# A minibinder against Treponema denticola phosphoribosylaminoimidazole carboxylase

The binder covered a surface of short helices and loops on phosphoribosylaminoimidazole carboxylase from Treponema denticola, where a nonpolar patch lies among charged and polar side chains. All structures and changes in binding described here were predicted computationally, and none was confirmed by measurement.

Target sequence: MRPLVIILMGSSSDMGHAEKIASELKTFGIEYAIRIGSAHKTAEHVVSMLKEYEALDRPKLYITIAGRSNALSGFVDGFVKGATIACPPPSDSFAGADIYSSLRMPSGISPALVLEPKNAALLAARIFSLYDKEIADSVKSYMESNAQKIIEDDSKLKR

Starting binder: MSKEEKLRKNREIAKEILPRLPEDKRRIADFLRREAEFYLQNDFTPEQARDSVGGLRRFLLRQGFEEEVKRLFS

The two are predicted to dock like this:
């Protein structure tokens, strides 16, 4: 079964952030869906969609985008069996303290936190690579390409 | 209302309201209550605590607990 990443943003204003994640997932050949829901404003809507995705017989992973109090990652993680990655947009809300809502979790709640959208997609790819050969090959190629670029850039300076 | 009073009322929600909810609604309310407790306990800004308490309050109102919300969030 092909893996699926659900990108869930708290507001449509985060679409640009979601699209950066989606674009990178596409480079790894990973199917994705982009959804909107708020743990504080539309909790029932979020739970309803999570139940639908959880009923799919596919490997699944959730990437959440919410800034302010960022309750969404913990909320999603508490309702799903798969991994949850918090990828909040850049923010200095609450004097920068908003990041702690992605880090400090009650017992039994374990979302990861990755601030850069491309790296959130990379972590998703790394997780799926544990059992999907095509994705594992794409992650290997990505790492080799990065290494080769550094070596090439260095060689230009030595001249 | 003091932080200690808010925490006490938050714990009262667990005793008084959560057992009266069907399972799916109870899980939502319990998560929102724990979130509010977390922000109240961890020296976060009042805005973060207000946002989390607001989420819990709105959810309980949608579940029909208007009288309890008035008493507990006054």
């Amino acid at each position: 079964m092909r893996p699926l990443v659900i990108i869930l943003m708290g507001s449509s204003s985060d679409m640009g952030h979601a699209e950066k994640i989606a674009s990178e997932l596409k480079t790894f050949g990973i199917e994705y869906a982009i959804r909107i829901g708020s743990a504080h404003k539309t909790a029932e809507h979020v739970v309803s969609m999570l139940k639908e995705y959880e009923a799919l017989d596919r490997p699944k992973l959730y990437i959440t985008i919410a800034g302010r109090s960022n309750a969404l990652s913990g909320f999603v993680d508490g309702f799903v069996k798969g991994a949850t990655i918090a990828c909040p947009p850049p923010s200095d809300s609450f004097a920068g303290a908003d990041i702690y809502s992605s880090l400090r979790m009650p017992s039994g709640i374990s979302p990861a936190l990755v601030l850069e959208p491309k790296n959130a997609a990379l972590l998703a790819a790394r997780i799926f690579s544990l059992y999907d050969k095509e994705i594992a090959d794409s992650v290997k190629s990505y790492m080799e390409s990065n290494a080769q670029k550094i070596i090439e850039d260095d060689s230009k300076l030595k001249r | 209302m003091s932080k200690e009073e808010k925490l006490r009322k938050n714990r009262e929600i667990a005793k008084e309201i959560l057992p009266r909810l069907p399972e799916d609604k109870r899980r939502i309310a319990d998560f929102l209550r724990r979130e509010a407790e977390f922000y109240l306990q961890n020296d976060f800004t009042p805005e973060q605590a207000r946002d989390s308490v607001g989420g819990l309050r709105r959810f309980l109102l949608r579940q029909g607990f208007e009288e309890e919300v008035k008493r507990l969030f006054s």

At the start, binder helix 2 lay across target G74, F75 and F79 and continued past H40 toward R104. Helix 3 ran back by target R68 to E44. Each candidate was made from the baseline, the best design so far, and compared with it.

## The face of helix 2

The first candidate, F31I with E35L in conventional shorthand and F31->I + E35->L here, was less likely to bind, by the model. In the baseline, binder F31 rested on target G74 and F75, while binder E35 hydrogen-bonded to target H40. The candidate could not be placed reliably. Losing either the flat ring or the hydrogen-bonding carboxylate could have been responsible.

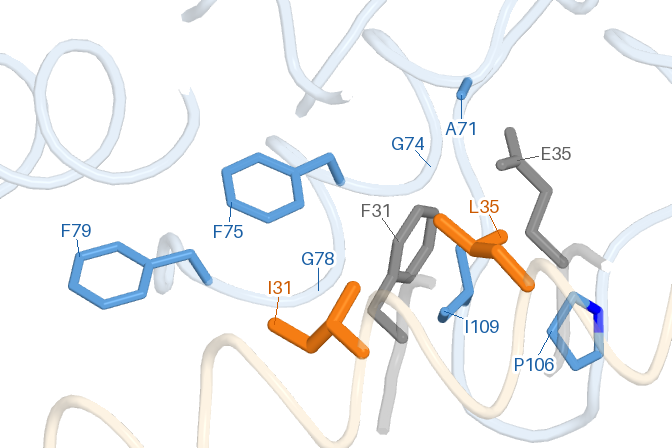
F31->I + E35->L near target G74, F75 and F79, with old side chains in gray, new ones in orange and target residues in blue. Each close-up shows one of several predicted models, with close polar atoms joined by dashes; a bond that most other predictions lack is treated as absent in the text.

With I28->L + F31->V + F38->W + T45->L, computed binding also went down. Binder I28 had fitted among target E44, V47, F75 and F79, while binder F38 met target R104 and binder T45 met target F94. No dependable pose emerged, so the cost of shrinking position 31 could not be separated from that of reshaping the other contacts.

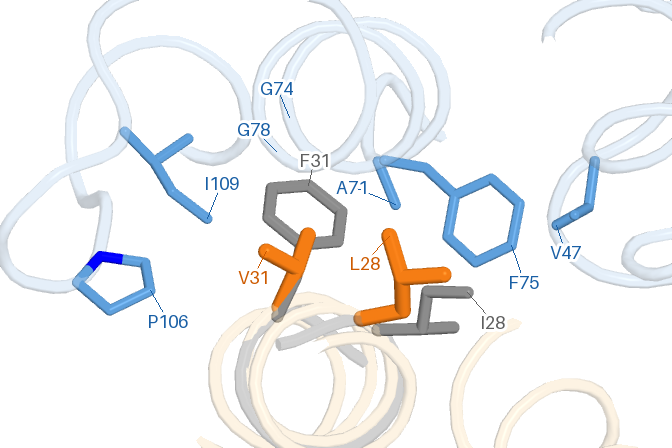
I28->L + F31->V near target V47, G74 and F75, with the old binder superimposed on the new pose.

## Helix 3 and its neighbours

D24->E + Q48->Y raised computed binding slightly and became the baseline. Binder E24 kept the salt bridge to target K51 and, being one methylene longer, also reached V47. Binder Q48 had touched target F94 and hydrogen-bonded to the A97 backbone. Tyrosine kept those contacts, spread over target S69, D98 and S101, and added a hydrogen bond to the D98 backbone. Either extension might account for the small gain.

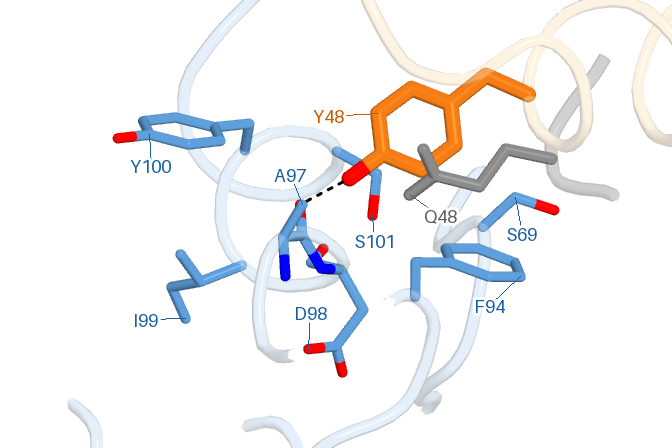
Q48->Y among target S69, F94, A97, D98 and S101.

The model made F31->N + E35->I + D51->F + S52->H far less likely to bind. Besides removing the F31 ring and E35 carboxylate, it replaced binder D51, which had formed a salt bridge with target R68 and a hydrogen bond with S69. Binder S52 had only grazed target H40. The new pose was uncertain, but the chemistry suggested a mismatch, with an amide offered to a nonpolar patch and hydrocarbons to polar partners.

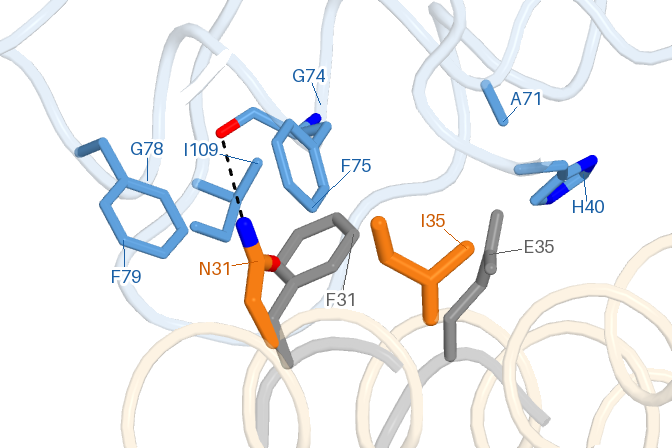
F31->N + E35->I beside target H40, G74, F75 and F79.

A14->I + S52->A left computed binding about the same and was not kept. Binder position 14, on helix 1, had no lasting target contact in either form. Alanine at 52 skimmed target H40 as serine had, suggesting that the hydroxyl contributed little. Binder T45 regained its contact with target F94, without evident benefit.

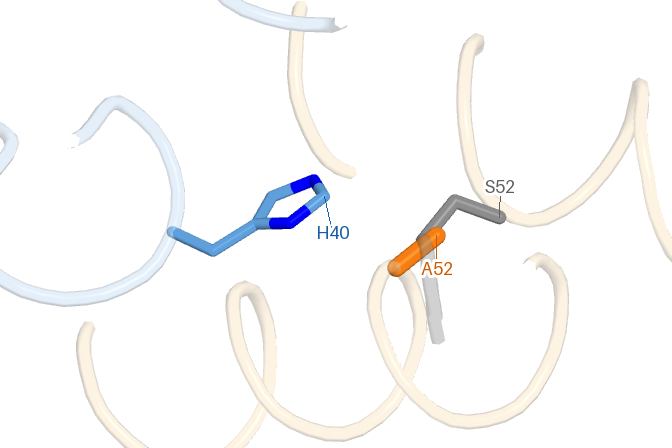
S52->A next to target H40.

Computed binding went up with T45->S + S52->A + F59->V + Q63->N, and all four were carried forward. Binder S45 gave up a marginal contact with target A97, and binder A52 still skimmed target H40. Binder F59 had leaned on target E44, whereas valine only brushed A43. Binder N63 preserved the hydrogen bond to E44.

Elsewhere, binder K25 gained a salt bridge to target E44, and binder F31 reached target F79. Smaller side chains may have let the lysine approach the acid, although no substitution could be credited alone.

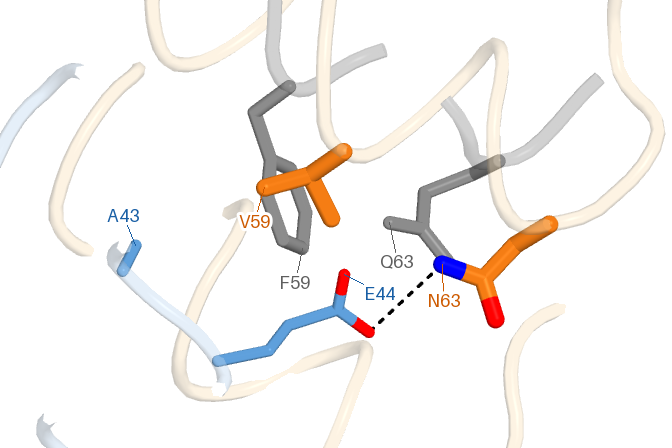
F59->V + Q63->N beside target A43 and E44.

## The F75 patch and its polar borders

F31->W + L32->W sent computed binding sharply down. By now binder F31 was nested among target G74, F75, F79 and I109, with binder L32 also against F75. The model found no convincing placement for the candidate. Adjacent indoles were plausibly too bulky for an already well-filled region.

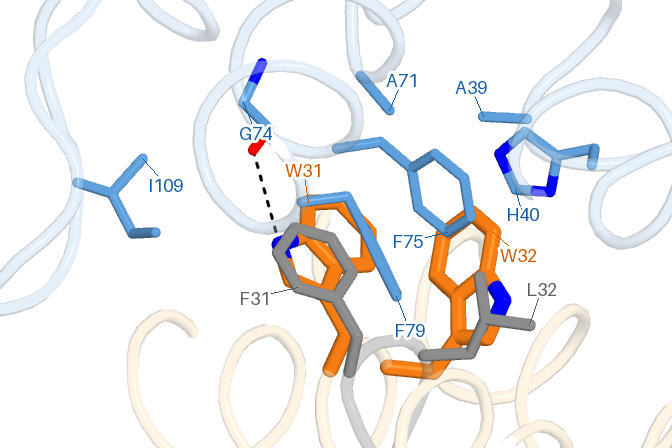
F31->W + L32->W near target H40, G74, F75, F79 and I109.

The candidate K25->H + R27->S + Y48->H + A52->L was much less likely to bind, by the model. The baseline had paired binder K25 with target E44, laid binder R27 along target F79, and set binder Y48 against target S69 and S101. These interactions may all have suffered, and leucine at 52 may have crowded target H40, but there was no trustworthy pose to check.

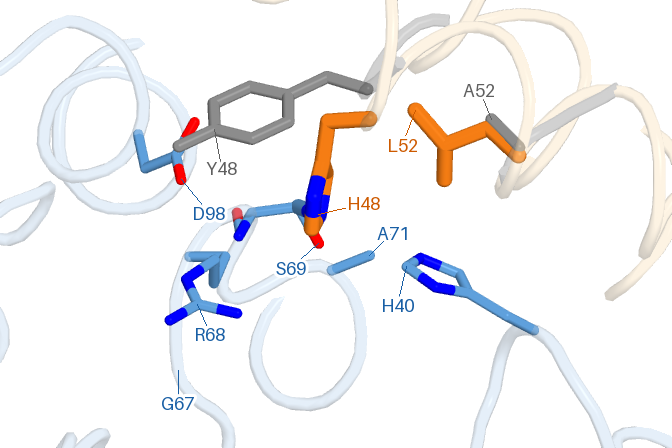
Y48->H + A52->L near target H40, R68, S69 and D98, with the old binder overlaid on the new pose.

For E24->I + R58->Y, computed binding fell steeply. Binder E24 had held the salt bridge to target K51, and binder R58 had hydrogen-bonded to the backbone of target H40. Isoleucine cannot pair with a charge, and tyrosine is a poor copy of arginine's flexible donor group. Either loss might have mattered, as the candidate's position remained unresolved.

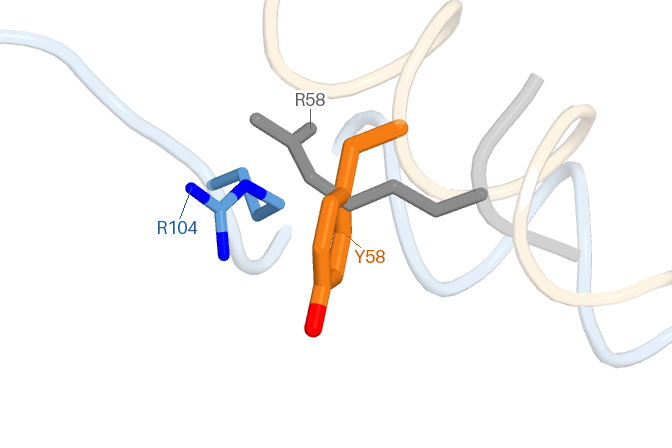
R58->Y with target R104, the old binder superimposed on the new pose.

E24->D + N63->H made the design less likely to bind, by the model. Binder D24 retained the salt bridge but lost the packing against target V47 and K51, while binder H63 still hydrogen-bonded to target E44. Farther away, binder Y48 left target S101, and binder R50 came near the similarly charged target R68. Keeping the polar links was apparently not enough to offset these shifts.

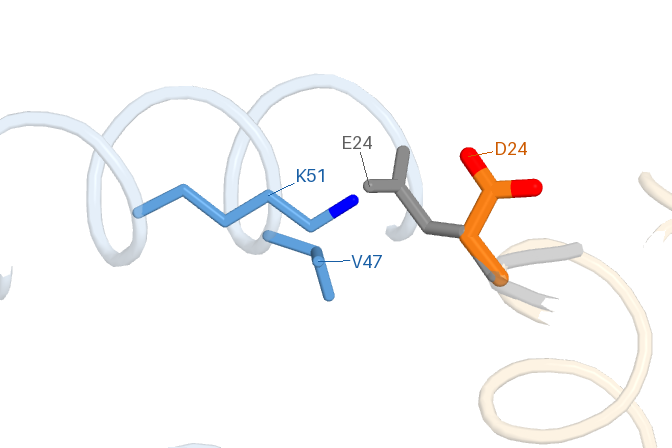
E24->D beside target V47 and K51.

A large drop in computed binding followed F31->L + N63->H. Binder L31 touched target F75 and G78 but no longer covered G74, F79 or I109, and binder H63 hardly reached target E44. Binder I28 also lost target F75 and F79. New hydrogen bonds from binder R27 and R34 to the target backbone did not compensate. Since the previous candidate shared H63 and suffered less, the missing ring was the likelier main cause.

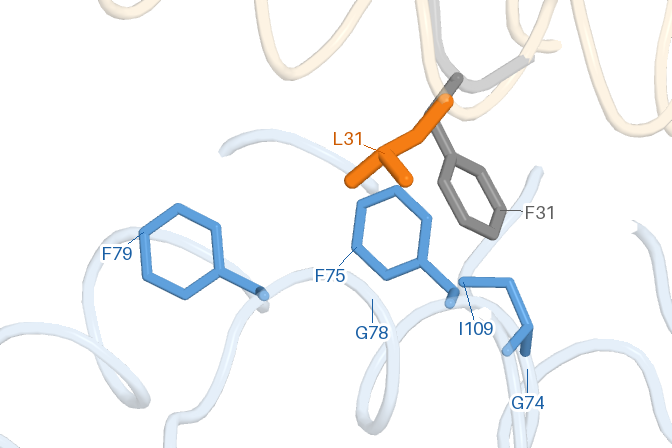
F31->L against target G74, F75, G78, F79 and I109.

## The R68 and R104 loops and the periphery

Restoring two starting residues, Y48->Q + V59->F, lowered computed binding. Binder Q48 replaced the tyrosine's ring contacts with hydrogen bonds to target S101 and the R68 and D98 backbones, while staying against S69. Binder F59 returned to target E44, as binder K25 lost its packing there and binder F31 lost target F79. This fitted the idea that bulk at 59 hindered K25, though the glutamine could also have contributed. Added hydrogen bonds need not help when they merely replace bonds to water.

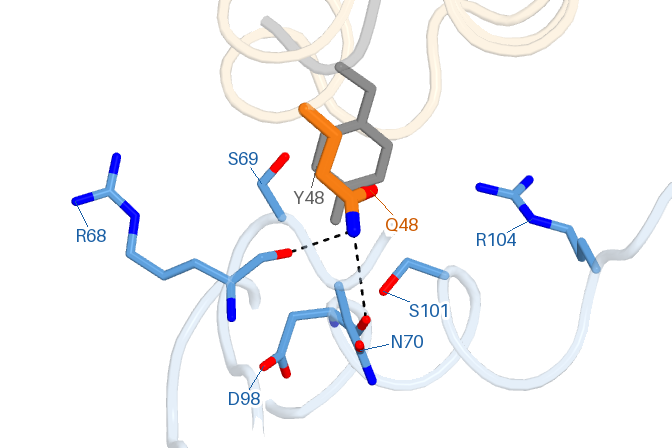
Y48->Q among target R68, S69, D98 and S101.

By the model, F38->S + D51->L was less likely to bind. Binder F38 had covered target R104, M105 and P106, whereas serine made no persistent contact, and binder F44 also slipped off R104. Binder L51 lay against target H40 much as aspartate had. Uncovering the loop seemed the simplest explanation, although removing an acid near target R68 may have added to the cost.

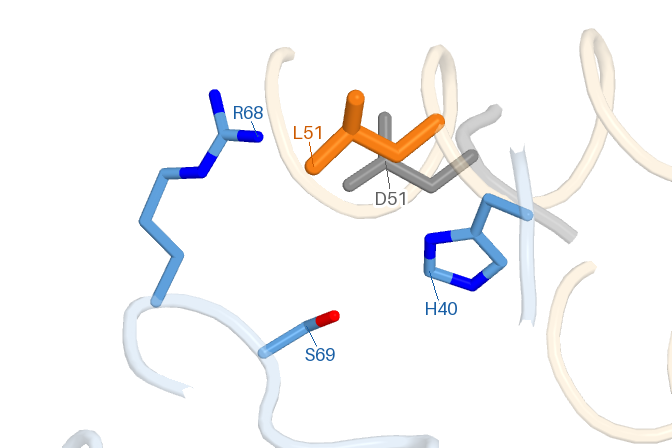
D51->L near target H40, R68 and S69.

Q41->N + L61->E increased computed binding and was kept. Neither binder position made a sustained target contact before or after. Binder Y48 gained a contact with target R68, but the contacts did not really explain the improvement.

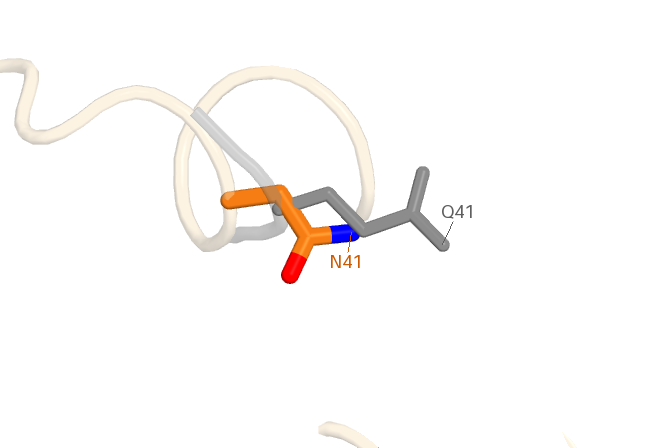
Q41->N on the binder, with no target residue close enough to be drawn.

## The whole interface

That last candidate was the best overall, carrying D24->E + Q41->N + T45->S + Q48->Y + S52->A + F59->V + L61->E + Q63->N. By the model it was far more likely to bind than the starting design, with moderate confidence in the predicted interface.

Final binder: MSKEEKLRKNREIAKEILPRLPEEKRRIADFLRREAEFYLNNDFSPEYARDAVGGLRRVLERNGFEEEVKRLFS

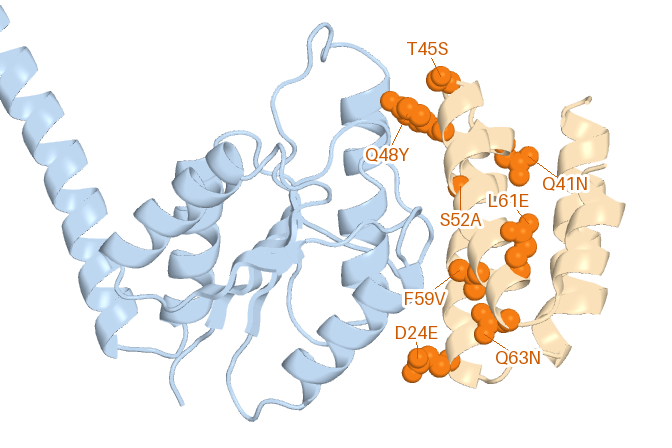
The final complex, with the target in pale blue, the binder in pale orange and side chains that differ from the start as orange spheres.

The predictions favored a nonpolar centre of binder I28, F31 and L32 over the target's F75 patch. Every candidate replacing F31, whether with an aliphatic, polar or larger aromatic residue, lost ground, though always alongside other substitutions. Aromatics were also preferred at binder 38, against target R104 to P106, and at binder 48, where tyrosine met target R68, S69 and S101.

Around that centre, the model favored complementary polar groups: binder E24 for target K51, binder K25, R62 and N63 for target E44, binder E35 and R58 for target H40, and binder E47 and D51 for target R68. Small side chains suited binder positions 52 and 59. With the caution that these lessons came from combined substitutions, the predictions argued against crowding the centre, stripping away its flanking rings, putting histidine at binder 63, or trading the interface acids for hydrophobic residues.